Interviewer: The target is a response regulator receiver domain-containing protein from Algoriphagus.

Target sequence: MNFKEKIILHVDDDPDDRDLLREVMQKVAPNVKLTFAINGLQALETLNLAKETQSLPCLIVLDLNMPYLNGAQTFERIKADTSLSKIPIVVLSSGENPSDKSMFSQAGVDYFAKPIEFSALKAIGSHLANLCC

Starting nanobody, numbered sequentially along the chain: QVQLVESGGGLVQAGGSLRLSCGASGTDISLFAVGWYRQASGKQRELVASINTGGNTNYADSVKGRFTISRDNAKNTVYLQMNSLKPEDTAVYYCKALELGTAEAKLYWGQGTQVTVSS

Predicted complex (target, then binder):
């Protein structure tokens, strides 16, 4: 992983969800920077430039339901690139789909339903910080 | 508004040198990881050199020992010093930048500067 800064890339098209995770991470791990991409295409463009400029994030937090390139498609493209596939991925989804949960569990990928309560999101945020460390 | 402007391209004889500049305006280049890319006519664009915000550099094998990337945050500029130029270095050279540590990951491209190396 990149040596100096701890950066999480959050891929989510919902600005409220992005704001909530940013607020949580500021409370539980203020030394971790949270940068976002609004869809899978922007995420891949960002990751490709990041690998070429030695600026890869320590963790990707991925929403599944996004326009253009959805989260499952984004996940598969990340895993297909050997330079990117080593970055931990956590799925944070707005709904619970048993098929998706099973698929990501079999891939060894943490899958969380987006919680209603802020305290539950803080627990997820602490987990994210631990993975980025 | 953030802009990246390349300059310093031109015509040079083989064995010569050029220094390309990627000047940033509307932002602080210290927030950027920067790559120099080139695209020869009819070819895919390729990474030539990169420098991250911590100053770590990387080079394509074809340019190692001949090209040097550097940053001058006081002048808000990233440079590509190109020595021992060869005709195969002829291309349009672009800088690309990734703004890190902000809310949104932002990517910027310059317009490019032509480098032509004659034998």
């Amino acid at each position: 992983m990149n040596f100096k800064e701890k950066i999480i890339l959050h891929v989510d098209d919902d600005p409220d969800d992005r704001d909530l995770l940013r607020e949580v991470m500021q409370k539980v791990a203020p030394n971790v920077k949270l940068t976002f991409a609004i869809n899978g295409l922007q995420a891949l463009e960002t990751l490709n430039l990041a690998k070429e400029t030695q600026s890869l994030p320590c963790l990707i937090v991925l929403d599944l339901n996004m326009p253009y390139l959805n989260g499952a498609q984004t996940f598969e493209r990340i895993k297909a690139d050997t330079s990117l596939s080593k970055i931990p991925i956590v799925v944070l989804s707005s709904g619970e789909n048993p098929s998706d949960k099973s698929m990501f569990s079999q891939a060894g990928v943490d899958y969380f339903a987006k919680p209603i309560e802020f305290s539950a999101l803080k627990a997820i945020g602490s987990h994210l910080a631990n993975l980025c460390c | 508004q953030v802009q990246l402007v390349e300059s310093g391209g031109g015509l040079v004889q083989a064995g010569g040198s050029l220094r390309l500049s990627c000047g940033a305006s509307g932002t602080d280049i210290s927030l950027f990881a920067v790559g120099w890319y080139r695209q020869a006519s009819g070819k895919q664009r390729e990474l030539v050199a990169s420098i991250n915000t911590g100053g770590n550099t990387n080079y394509a094998d074809s340019v190692k020992g001949r090209f040097t990337i550097s940053r001058d945050n006081a002048k808000n500029t990233v440079y590509l010093q190109m020595n021992s130029l060869k005709p195969e270095d002829t291309a349009v050279y672009y800088c690309k930048a990734l703004e890190l540590g902000t809310a949104e990951a932002k990517l910027y491209w310059g317009q490019g500067t032509q480098v032509t190396v004659s034998s």

Designer: All structures and binding outcomes here are computed, not measured.

Interviewer: Does the T102V variant lose affinity for the target?

Designer: Yes, it is predicted to lose affinity, so the starting design remains the incumbent. Either residue at this CDR3 position hydrogen-bonds through its backbone to the target's T35, but with valine, neighbouring A103 stops packing against the target's F36. Replacing a hydroxyl with a methyl may shift the loop.

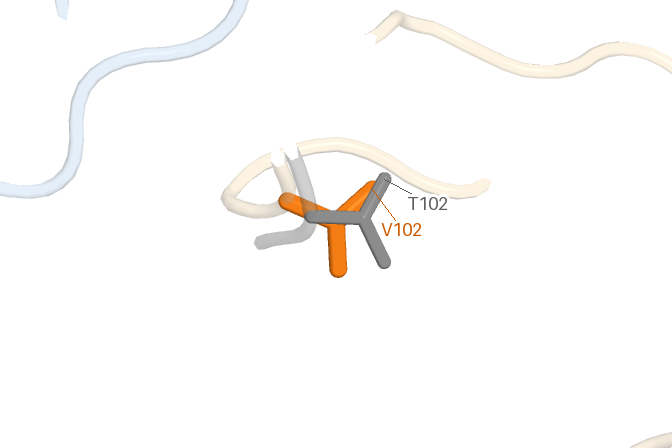
T102V, with no target residue near enough to draw; close-ups show old side chains in gray, new ones in orange and target residues in blue. Throughout, dashed lines are the polar contacts of just the one model drawn; some don't hold up in repeat predictions, and the text doesn't count them.

Interviewer: Quick sanity check on V34S with L98M: gain, loss, or wash?

Designer: A large predicted loss, with no reliable binding pose. In the incumbent, V34 in CDR1 only grazes the target's T53, while L98 in CDR3 rests on its helical L49 and A50. Serine might weaken the nanobody's core, or methionine might fit the helix poorly, but the two effects can't be separated.

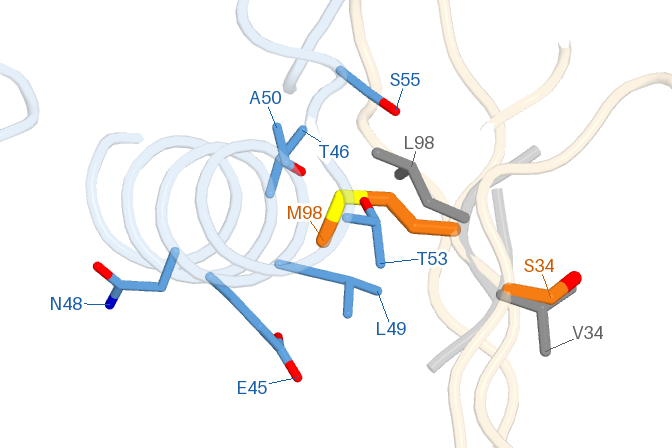
V34S and L98M overlaid on the incumbent's pose, near target residues including L49, A50 and T53.

Interviewer: So if I introduce L107I, does binding go down?

Designer: No, predicted binding goes up, and this becomes the incumbent. Both side chains pack from CDR3 against E45 and L49 on the target's helix, so the contacts don't explain the gain. Isoleucine branches closer to the backbone and may steady the loop.

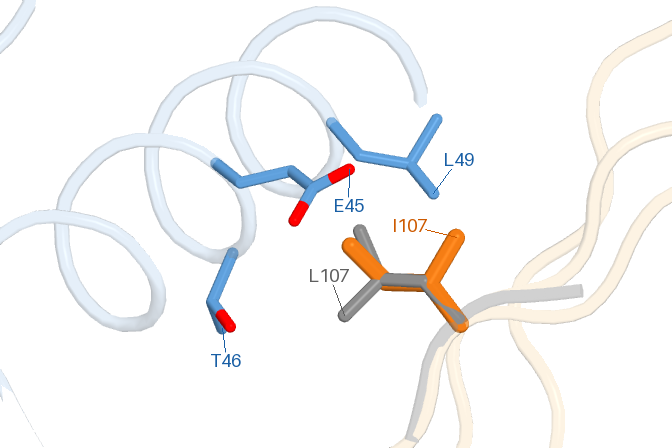
L107I beside the target's E45, T46 and L49.

Interviewer: Does L100Y bring about stronger binding than the incumbent's?

Designer: No, predicted binding is about equal, so leucine stays. L100 in CDR3 packs against the target's I7 and S55. Tyrosine keeps both, reaches the target's T35 and hydrogen-bonds to the S55 backbone, while the binder's L47 picks up contact with the target's E52. There is apparently room for a ring, but no clear benefit.

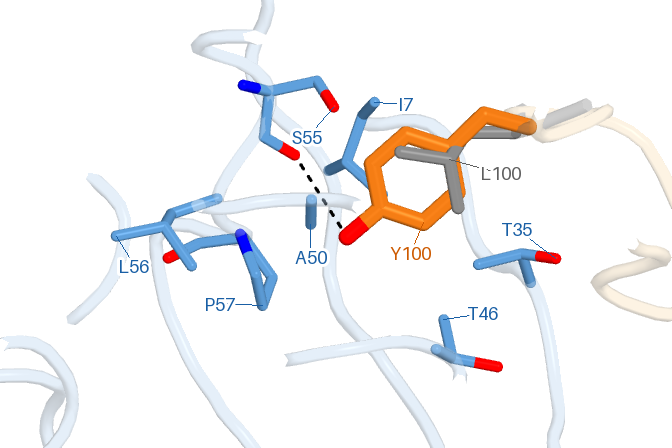
L100Y among target residues including I7, T35 and S55.

Interviewer: Does the variant with F32D and E104G lose affinity?

Designer: No, it gains predicted affinity, and both edits carry forward. F32 in CDR1 has no stable contact, whereas aspartate sits just within reach of the target's oppositely charged K33. In CDR3, E104 packs on the target's F36 and hydrogen-bonds to its Q42, while glycine only brushes T35 and F36.

The binder's L47 gains packing on the target's E52, but L100 loses contact with S55, and A103 and A105 lose backbone hydrogen bonds to F36 and Q42 respectively. Charge pairing or a more pliable loop could outweigh those losses, though neither edit can be credited alone.

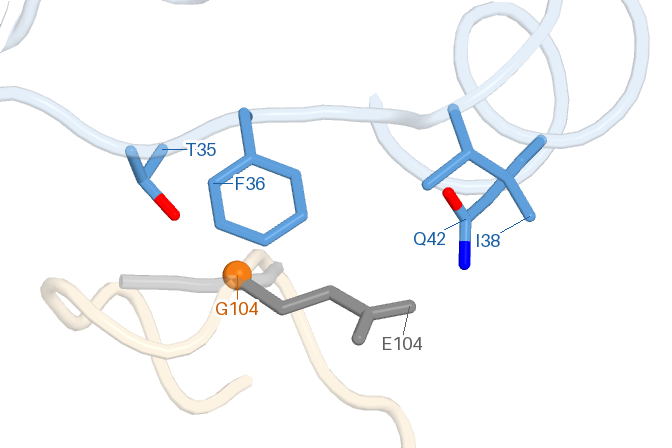
E104G near the target's T35, F36, I38 and Q42.

Interviewer: And A33S with S50N: gain, loss, or wash?

Designer: A large predicted loss, and the complex has no dependable pose. The binder's A33 and S50 both pack against the target's T53, and S50, in CDR2, also hydrogen-bonds to Q54 and the backbone of E52. Both replacements are bigger, so crowding is plausible, though either could be responsible.

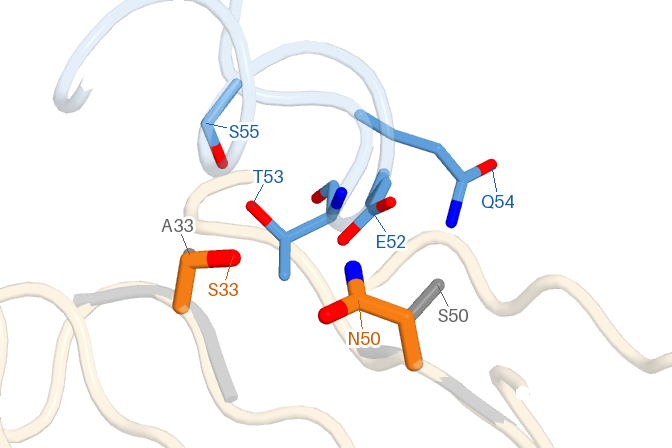
A33S and S50N overlaid on the incumbent's pose, beside the target's E52, T53, Q54 and S55.

Interviewer: If I introduce T57V, does binding go down?

Designer: No, it holds roughly steady in the prediction, and the incumbent stays. T57 in CDR2 skims the target's Q54, and valine hydrogen-bonds to it through the backbone. Nearby, the binder's N52 trades packing on Q54 for a hydrogen bond to the T53 backbone, while N56 trades its backbone bond to Q54 for packing. These exchanges seem to cancel out.

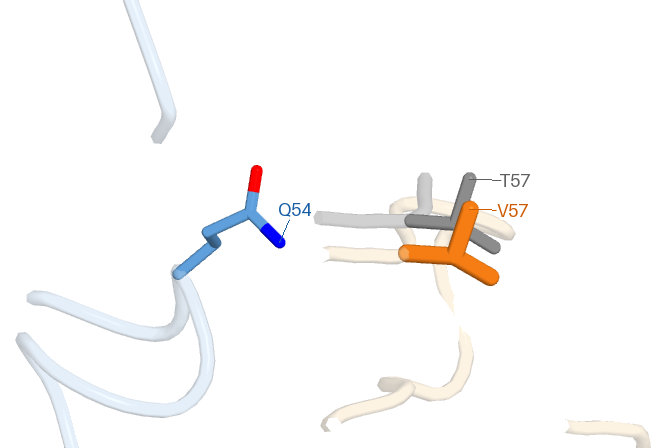
T57V beside the target's Q54.

Interviewer: Does I51L give stronger binding than the incumbent?

Designer: No, predicted binding weakens sharply, leaving no credible pose. I51 in CDR2 hardly meets the target's T53, so direct contact explains little. This position usually faces into the nanobody, and its shape may support the neighbouring S50 and N52, which do engage the target.

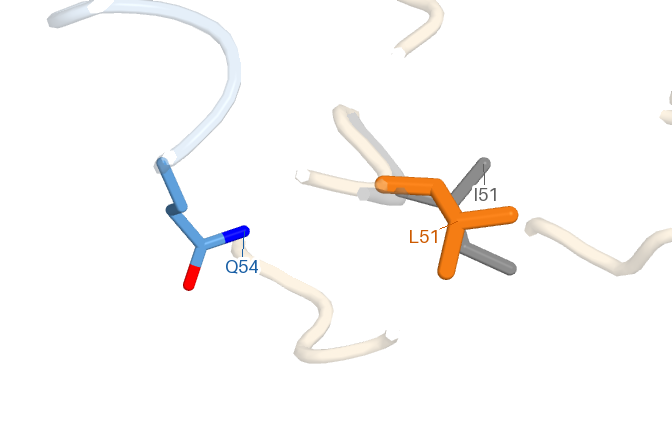
I51L overlaid on the incumbent's pose, near the target's Q54.

Interviewer: Does the G104F variant lose affinity?

Designer: Yes, the predicted loss is large. Where glycine only brushes the target's T35 and F36, phenylalanine packs against its R18, F36 and I38. However, the binder's G101 loses its backbone hydrogen bond to T35. The ring may win its contacts by pulling CDR3 out of position along the target's strand.

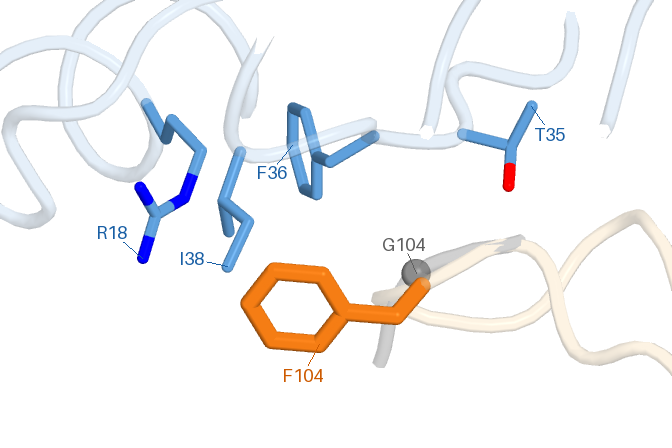
G104F among the target's R18, T35, F36 and I38.

Interviewer: Quick check on A33G: gain, loss, or wash?

Designer: A predicted gain, making this the incumbent. Alanine packs on the target's T53, whereas glycine only lightly touches T53 and S55. Next door, the binder's D32 gains a backbone hydrogen bond to S55. Removing the methyl probably lets CDR1 settle closer to that target loop.

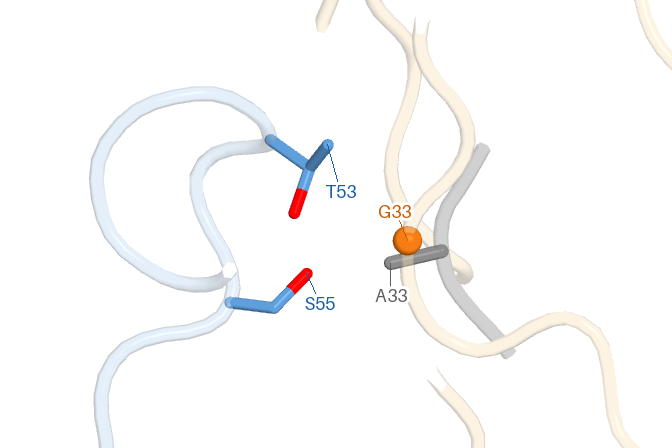
A33G beside the target's T53 and S55.

Interviewer: So if I introduce L100A, does binding go down?

Designer: Yes, predicted binding drops. Alanine keeps leucine's backbone hydrogen bond to the target's K33 and its packing on T35, but no longer reaches I7. That suggests the side chain needs enough length to cover this hydrophobic strand residue.

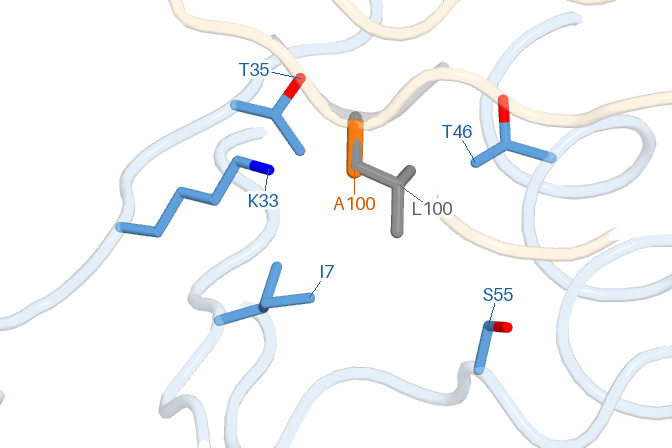
L100A among target residues including I7, K33 and T35.

Interviewer: Does I51R bind more strongly than the incumbent?

Designer: No, it is predicted to bind more weakly. Both residues make only glancing contact with the target's T53 and Q54, so the contacts offer no explanation. As with leucine, the cost may lie in how CDR2 is supported.

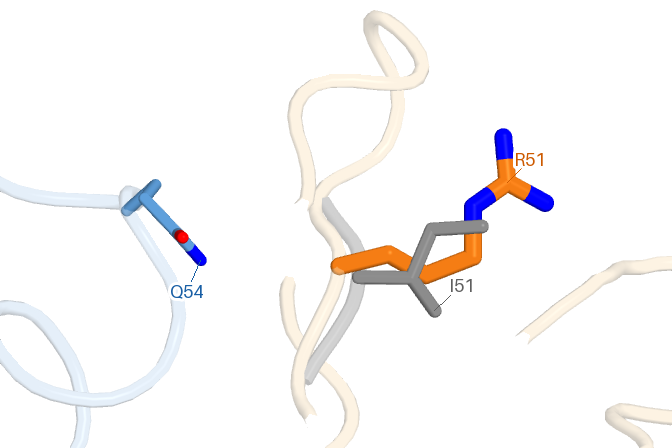
I51R near the target's Q54.

Interviewer: Does the variant with G33N and I51V lose affinity?

Designer: Yes, predicted affinity falls steeply, and no convincing pose emerges. The incumbent's G33 lies lightly against the target's T53 and S55, and its I51 against T53 and Q54. Asparagine could crowd that loop, or valine could underfill the space behind CDR2, but this pair can't tell us which.

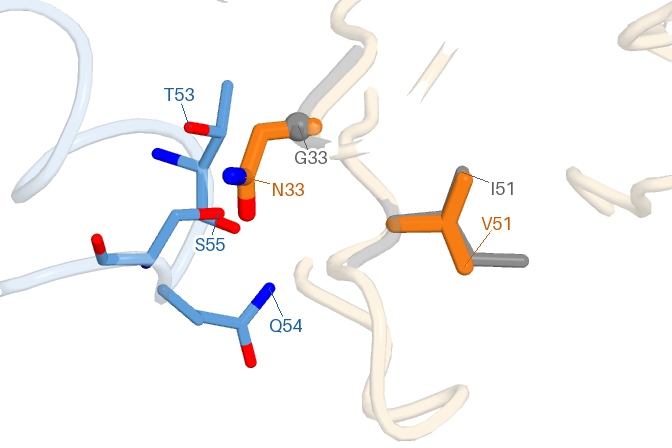
G33N and I51V overlaid on the incumbent's pose, near the target's T53, Q54 and S55.

Interviewer: What about G35R with N58G: gain, loss, or wash?

Designer: A large predicted loss, again without a trustworthy pose. The binder's G35 in CDR1 just meets the target's T53, and N58 in CDR2 just meets Q54. Arginine may be too bulky there, or glycine may loosen CDR2. Neither edit is isolated.

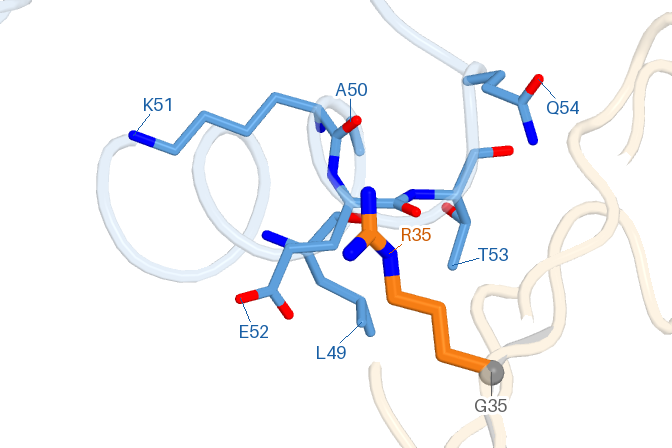
G35R overlaid on the incumbent's pose, facing the target's stretch from L49 to Q54.

Interviewer: If I introduce L100Q, does binding go down?

Designer: No, predicted binding is about level, and leucine stays. Glutamine preserves the packing on the target's I7 and T35 and the backbone bond to K33, and adds a hydrogen bond to the S55 backbone. Taken with tyrosine and alanine, this suggests that reach matters more here than being purely hydrophobic.

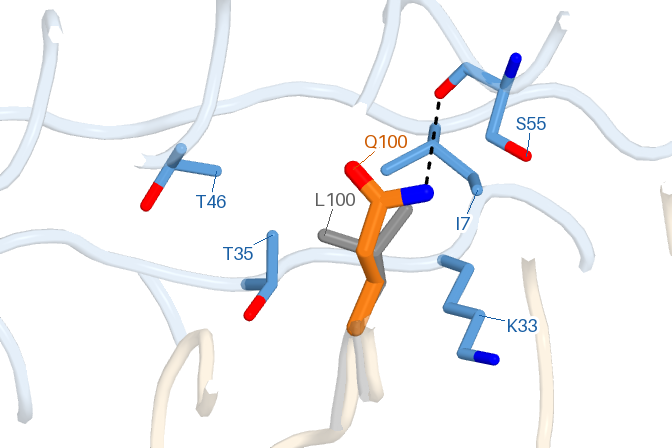
L100Q among target residues including I7, K33, T35 and S55.

Interviewer: Does L98N bring stronger binding than the incumbent's?

Designer: No, predicted binding is much weaker. Leucine covers the target's L49 and A50. Asparagine keeps L49 and hydrogen-bonds to the backbone of T46, but gives up A50, and the binder's D32 loses its backbone bond to S55. A polar amide seems a poor substitute on this nonpolar patch.

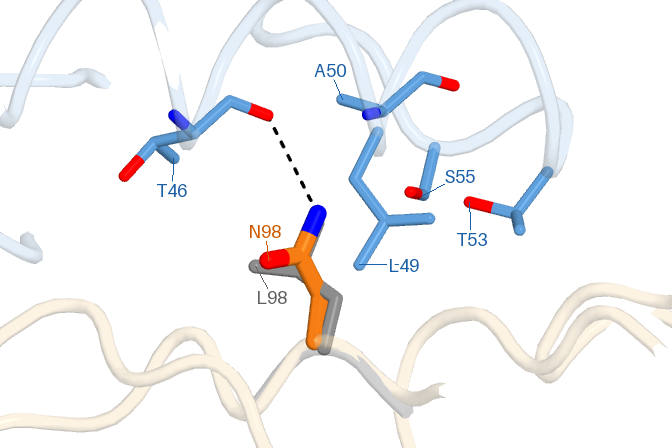
L98N beside target residues including T46, L49 and A50.

Interviewer: Does G33N on its own lose affinity?

Designer: Yes, it is predicted to lose a great deal, with no reliable pose. So asparagine is sufficient for a loss like that of the earlier pair, and I51V's effect remains unknown. Glycine's light contact with the target's T53 and S55 probably reflects a gap too tight for much of a side chain.

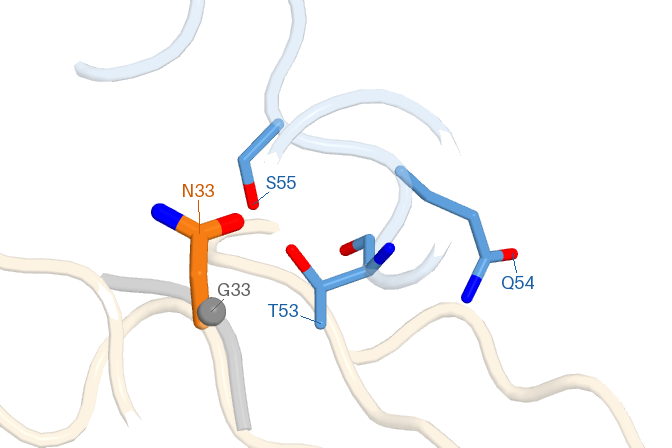
G33N overlaid on the incumbent's pose, beside the target's T53, Q54 and S55.

Interviewer: Quick check on I107P: gain, loss, or wash?

Designer: A large predicted loss, with the pose left uncertain. Isoleucine packs on the target's E45 and L49. Proline has less reach, restricts the backbone and lacks an amide hydrogen, any of which could disturb the base of CDR3.

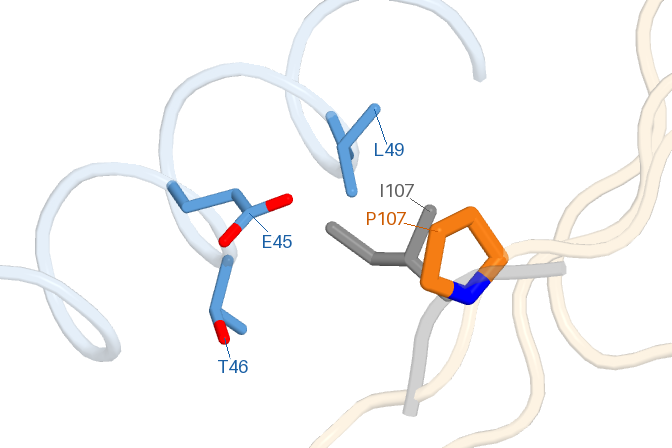
I107P overlaid on the incumbent's pose, beside the target's E45, T46 and L49.

Interviewer: Which design comes out best overall?

Designer: The one carrying F32D, A33G, E104G and L107I. It is predicted to bind far better than the start, with a confidently modelled interface.

Final sequence: QVQLVESGGGLVQAGGSLRLSCGASGTDISLDGVGWYRQASGKQRELVASINTGGNTNYADSVKGRFTISRDNAKNTVYLQMNSLKPEDTAVYYCKALELGTAGAKIYWGQGTQVTVSS

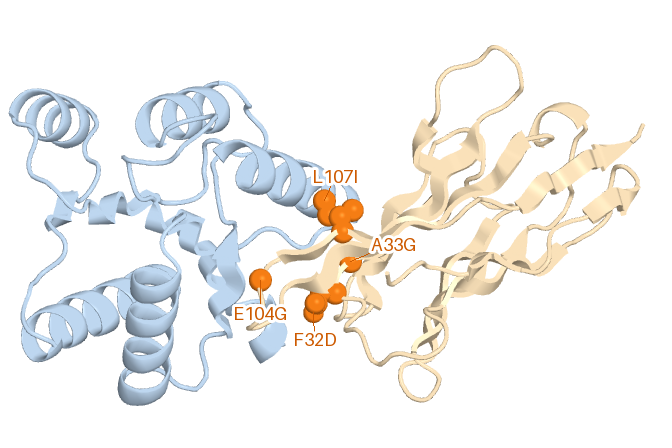
The whole final complex, with the target in pale blue, the binder in pale orange and side chains that differ from the start as orange spheres.

Interviewer: What does this target want from a binder?

Designer: The predictions favor nonpolar cover for its helix, with the binder's L98 on L49 and A50, and I107 on E45 and L49. Along the target's strands, they favor backbone hydrogen bonds from L100, G101 and A105 to K33, T35 and F36. Position 100 also needs to reach the target's I7, which leucine, tyrosine and glutamine all do.

Around the target's E52 to S55, the favored binder has glycine at 33 and hydrogen bonds from S50, N52, N56 and framework Y37. Its D32 bonds to S55 through the backbone and forms a salt bridge with the target's K33, although that edit is only seen together with E104G.

The predictions argue against asparagine at binder positions 33 or 98, alanine at 100, valine at 102, phenylalanine at 104, proline at 107, and leucine or arginine at 51. Overall, they favor keeping the nonpolar packing and letting the loops sit close, since added contacts alone don't reliably improve predicted binding.